User: Which surface of hemerythrin from Nocardioides sp. Root122 does this minibinder cover?

Target: MCHYCGCRQIPLIRDYIAEHELALALGARALEEAGRGALVDAQATVAEMRAELVRHWQGEEEGVFALMRTDELYREHIDPLIAEHRELDALLARLDMTSAADRTRLREEVEELKVHISKEEDGLFPVTLVEFNGPEWDAAIAAWERAHPGRTISVD

Starting binder: MKEIAIRILGEILLKLVSKGNFSPEAELYFKVFERIAKESKDPRIKELVTEILKEVEEKVYDYVKRR

Advisor: A largely helical one. Binder helix 1 lies on the target's nonpolar Pro126, Leu129 and Val130. Helix 2 covers target Leu73, Tyr74, His77 and the backbone around Gly123, and forms salt bridges with Asp71 and Glu131. All structures and outcomes here come from prediction, so real binding may differ.

User: Does p.Val32Lys + p.Ile36Gln in the binder compromise recognition?

Advisor: Yes, predicted recognition suffers badly. Binder Val32 originally rests on target Tyr74, and Ile36 grazes Val130. The candidate has no reliable placement, perhaps because polar side chains suit these nonpolar neighbours poorly.

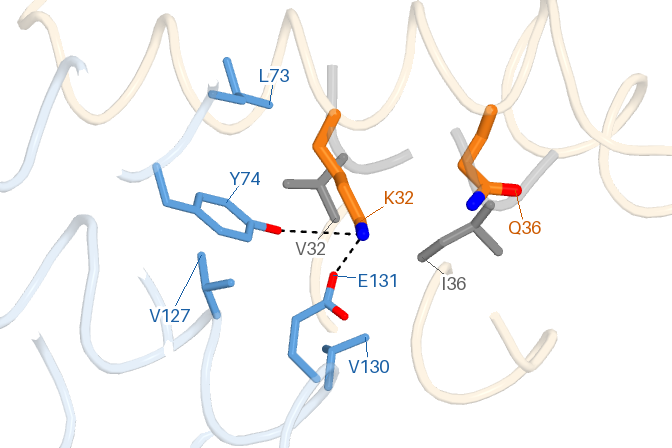
The p.Val32Lys + p.Ile36Gln sites near target Tyr74 and Val130, with old side chains gray, new ones orange and target residues blue. Only one of the repeated predictions is pictured each time, with dashes for its possible hydrogen bonds; only those that persist from model to model count as bonds in the text.

User: How does p.Glu25Arg + p.Lys31Arg affect affinity?

Advisor: Predicted affinity falls sharply. In the parent, still the starting binder, Glu25 meets target Gly123 and Lys31 meets Leu73. The two bulkier arginines yield no dependable pose, and either could be responsible.

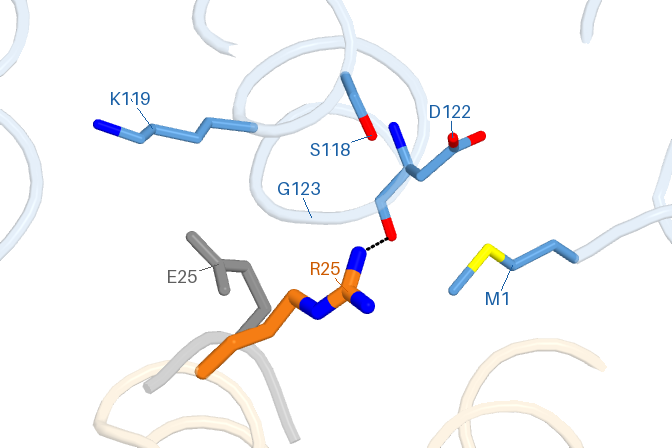
p.Glu25Arg near target Lys119, Asp122 and Gly123.

User: With p.Ile12Met + p.Arg35His, does the binder become less sticky?

Advisor: Yes, much less in the prediction, with no trustworthy pose. The parent's Ile12 touches target Pro126, while its Arg35 pairs with Asp71 and Glu131. Shorter, mostly neutral histidine probably cannot replace those salt bridges, though methionine may also contribute.

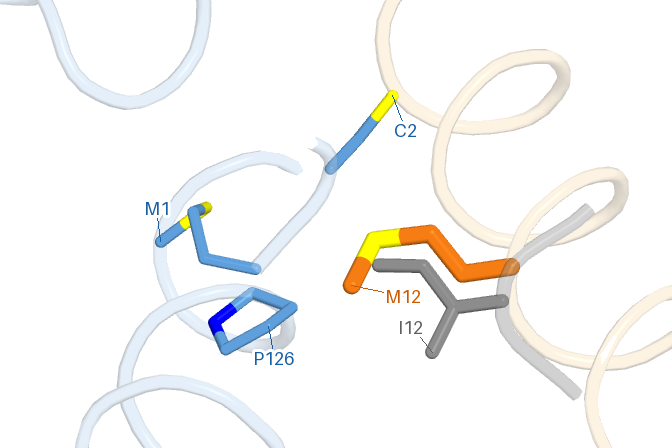
p.Ile12Met near target Met1, Cys2 and Pro126.

User: Is p.Val56Gly + p.Val64Lys worse at binding than the parent?

Advisor: No, it is predicted to be better and becomes the parent. Both positions lie in binder helix 3, without lasting target contact before or after. Binder Lys2 stops packing against target Val130, but the contacts do not explain the gain.

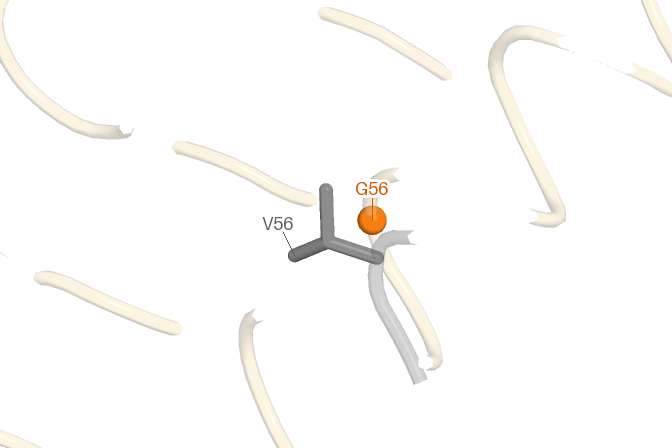
p.Val56Gly, with no target residue close enough to draw.

User: What happens to binding with p.Ile4Asp + p.Ile12Tyr?

Advisor: Predicted binding increases, and both mutations carry forward. The binder shifts: position 4, previously free of steady contact, reaches target Cys5, and position 12 moves from Pro126 to Asp122 and Gly123. Binder Lys2 regains Val130, while Ile8 leaves Leu129. Tyrosine's broad ring may suit this surface, but neither mutation is tested alone.

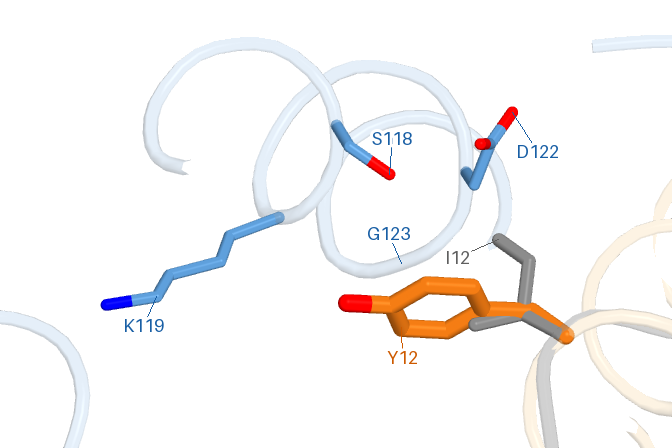
p.Ile12Tyr near target Asp122 and Gly123, with the old binder laid onto the new pose.

User: Would p.Asp4Thr + p.Tyr12Glu be worth keeping?

Advisor: No, predicted binding declines. The pose shifts and binder position 4 loses target Cys5. Glu12 puts a negative charge near target Asp122, where tyrosine packs in the parent, so repulsion may contribute.

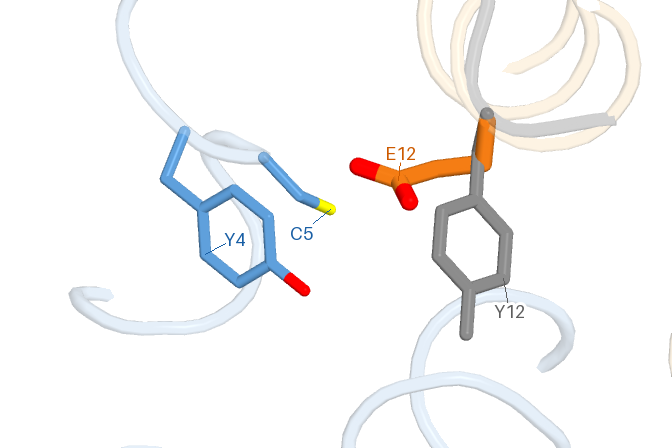
p.Tyr12Glu with target Tyr4 and Cys5, the old binder overlaid on the new pose.

User: Does p.Leu9Val + p.Tyr12Val compromise recognition?

Advisor: Yes, severely in the model. Binder position 9 slides from target Gly123 and Val127 to Pro126 and Val130, and Val12 only brushes Asp122 and Pro126. Binder Lys2 also loses its hydrogen bond to the Val130 backbone. The valines may be too short to fill the interface.

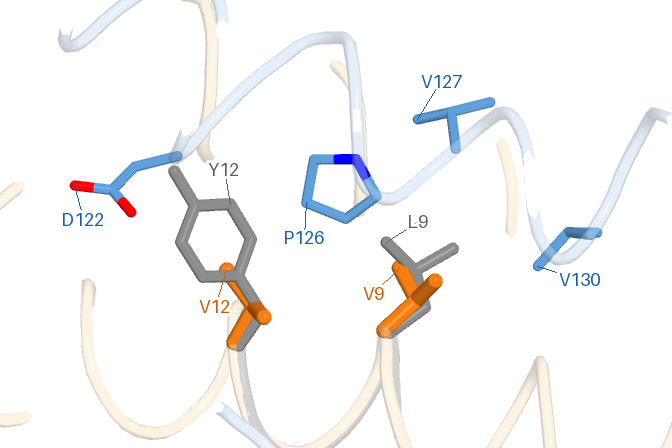
p.Leu9Val + p.Tyr12Val near target Asp122, Pro126, Val127 and Val130, the old binder overlaid on the new pose.

User: Evaluate the effect of p.Lys2Phe + p.Tyr12Ile on affinity.

Advisor: Computed affinity drops steeply. In the binder's opening loop, Phe2 still touches target Val130 but lacks lysine's hydrogen bond to its backbone. Ile12 returns to Pro126 from Asp122 and Gly123 as the binder shifts. Either lost interaction could matter.

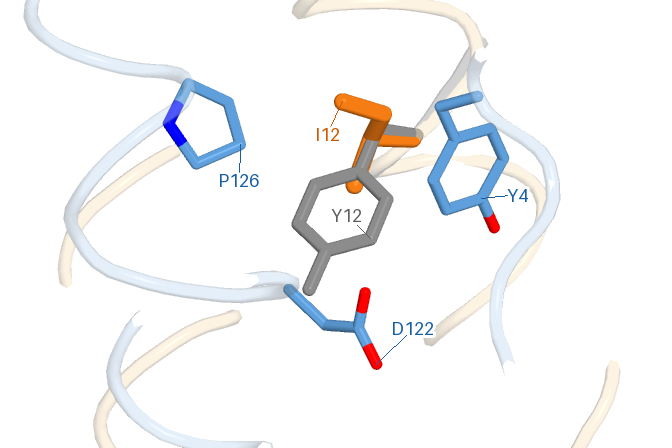
p.Tyr12Ile near target Asp122 and Pro126, the old binder overlaid on the new pose.

User: Is the binder less sticky with p.Glu25Asp + p.Tyr29Asp?

Advisor: Yes, it is predicted to be far less sticky. Binder position 25 still just skims target His77 and Lys119. Tyr29 covers target Gly123 and Val127 and hydrogen-bonds to the Leu124 backbone, whereas Asp29 hardly reaches the surface. Binder Leu28 also loses Leu73 and Tyr74, and Arg35 loses Glu131. Removing the ring plausibly loosens helix 2.

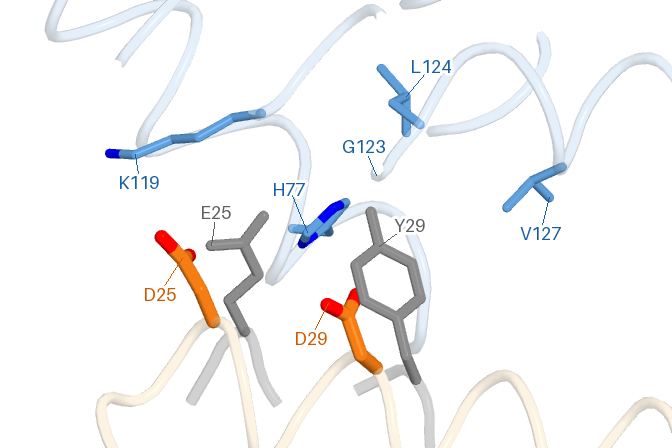
p.Glu25Asp + p.Tyr29Asp near target His77, Lys119, Gly123 and Val127.

User: Does p.Tyr12Glu + p.Ile36Ala bind worse than the parent?

Advisor: Yes, the model rates it worse. In a shifted pose, binder Glu12 gives up target Asp122 and Gly123 and merely grazes Cys2. Ala36 loses isoleucine's faint contact with Val130. Both Glu12 candidates decline, suggesting that an acid replaces the ring poorly, though each carries another mutation.

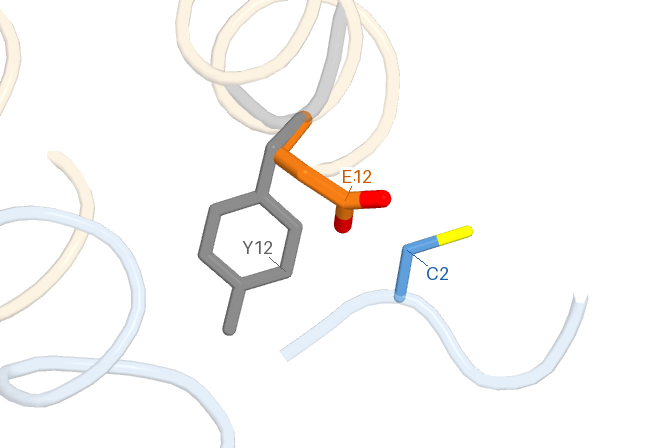
p.Tyr12Glu near target Cys2, the old binder overlaid on the new pose.

User: Suppose p.Ile8Val is introduced. What happens to binding?

Advisor: Predicted binding stays about level, and the parent is retained. The smaller binder residue keeps target Met1, Cys2 and Pro126 and loses only Cys7, a contact that seems dispensable.

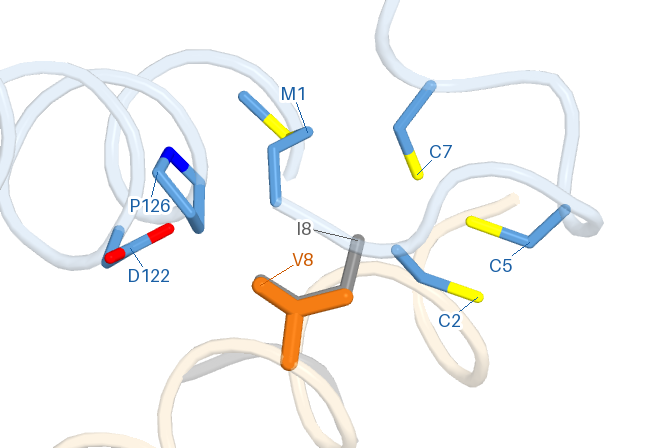
p.Ile8Val near target Met1, Cys2, Cys7 and Pro126.

User: If p.Leu28Ile were adopted, would it help binding?

Advisor: No, binding is expected to decline. Binder Leu28 spans target Leu73, Tyr74 and His77, while isoleucine keeps only His77. Binder Tyr29 gains a hydrogen bond to His77 but loses Val127. The two isomers branch at different carbons, so shape probably matters here beyond hydrophobicity.

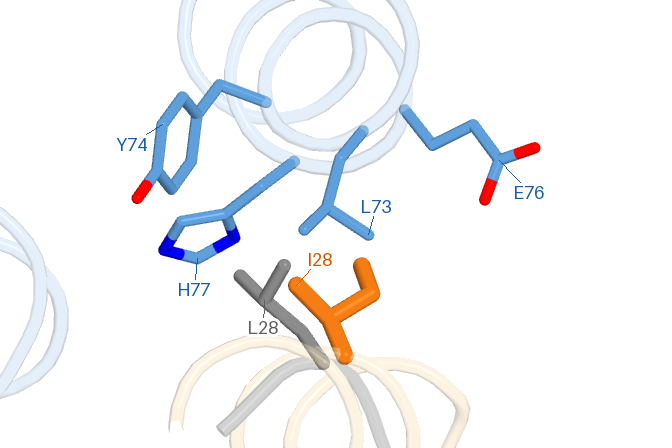
p.Leu28Ile near target Leu73, Tyr74 and His77.

User: Is recognition compromised by p.Pro24Lys + p.Glu25Gln?

Advisor: Yes, greatly, according to the prediction. Binder Pro24 only brushes target His77, whereas Lys24 packs against it and adds a backbone hydrogen bond. Position 25 stays marginal beside His77 and Lys119, and binder Ile6 loses Val130. These contacts leave so large a drop unexplained.

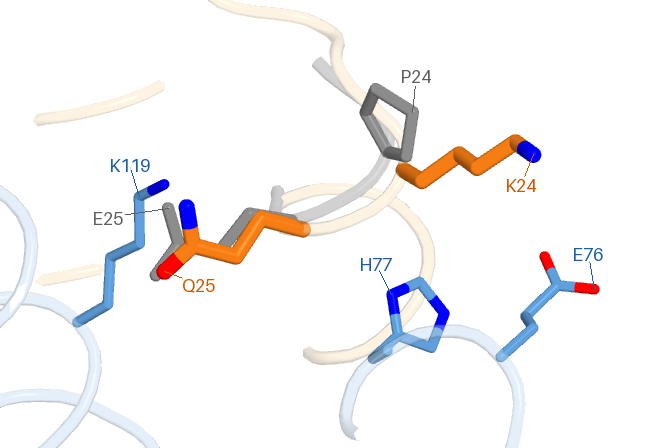
p.Pro24Lys + p.Glu25Gln near target Glu76, His77 and Lys119.

User: What does p.Glu25Asn do to affinity?

Advisor: Predicted affinity increases, making this the parent. Where binder Glu25 skims target His77 and Lys119, Asn25 hydrogen-bonds to the backbone of Ser118 and Asp122 and packs against Asp122 and Gly123. The binder shifts, its Asp4 leaving Cys5 and its Lys2 gaining hydrogen bonds to Leu129, Phe132 and Asn133. A short, neutral amide seems to fit: unlike glutamate or aspartate, it can donate hydrogen bonds to backbone carbonyls.

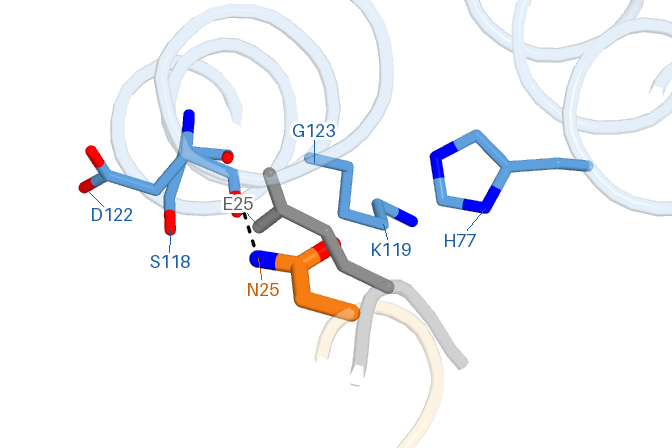
p.Glu25Asn near target Ser118, Asp122 and Gly123, the old binder overlaid on the new pose.

User: Does p.Ala5Gly + p.Lys31Arg make the binder less sticky?

Advisor: Yes, far less in the model. Binder Arg31 keeps lysine's contact with target Leu73 and salt bridge to Glu76. Gly5 nearly loses alanine's hold on Leu129 and Val130, and binder Lys2 loses its bonds to the Leu129 and Phe132 backbone. The missing methyl is a plausible cause, but arginine cannot be excluded.

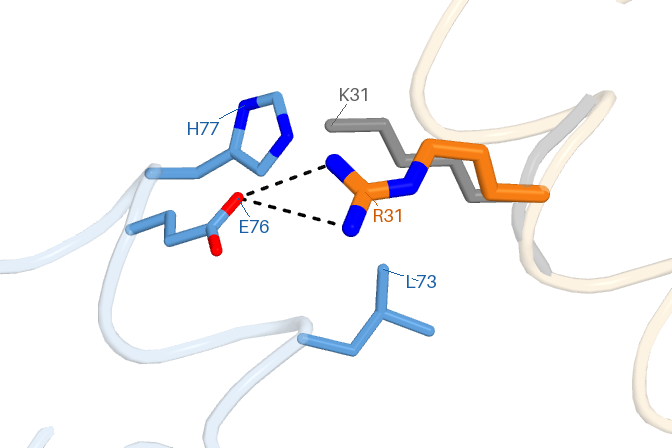
p.Lys31Arg near target Leu73, Glu76 and His77.

User: Is p.Ala5Tyr + p.Asn25Gln a worse binder than the parent?

Advisor: Yes, it is predicted to be much worse. Binder Tyr5 keeps target Leu129 but trades Val130 for Ile10. Gln25 still touches Asp122 and Gly123, without asparagine's backbone hydrogen bonds. The ring may be too bulky, the amide too long, or both.

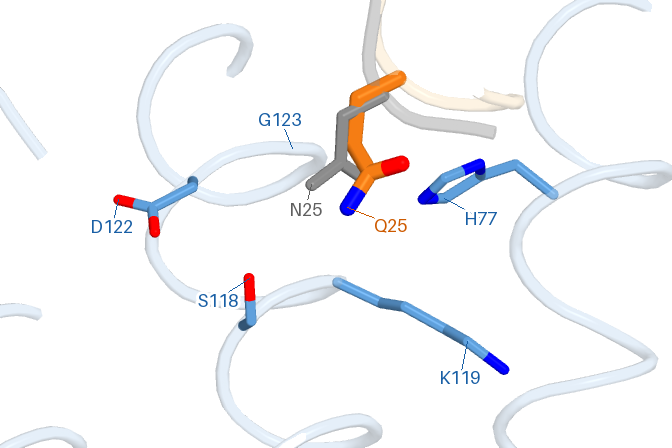
p.Asn25Gln near target Ser118, Asp122 and Gly123.

User: Which design comes out best overall, and what does this target want?

Advisor: The best carries p.Ile4Asp + p.Ile12Tyr + p.Glu25Asn + p.Val56Gly + p.Val64Lys. It is predicted to bind far better than the start, with a confidently modelled interface.

Final binder: MKEDAIRILGEYLLKLVSKGNFSPNAELYFKVFERIAKESKDPRIKELVTEILKEGEEKVYDYKKRR

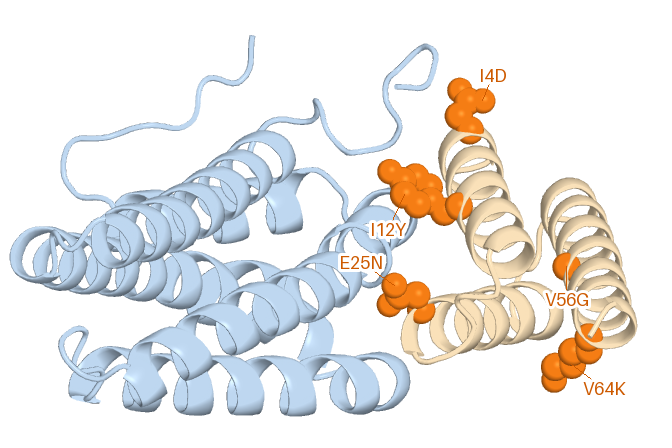
The final complex, with the target pale blue, the binder pale orange and side chains differing from the start as orange spheres.

The predictions favor a nonpolar face on binder helix 1, with small Ala5, Leu9 and aromatic Tyr12 over the target's Pro126, Val127, Leu129 and Val130; Tyr12 ends up on Pro126. Position 8 tolerates valine, at least in an earlier pose. Binder Lys2 adds hydrogen bonds around target Leu129 to Asn133.

On helix 2, they favor Asn25 and Tyr29 bonding to the target backbone around Asp122, Leu28 and Val32 against Tyr74, and positive Lys31 and Arg35 facing Glu76, Asp71 and Glu131.

They disfavor isoleucine at binder position 28 and, on evidence from paired mutations only, acids at 12 or 29, valines at 9 and 12, glycine or tyrosine at 5, glutamine at 25, lysine at 32, and losing Lys2 or Arg35.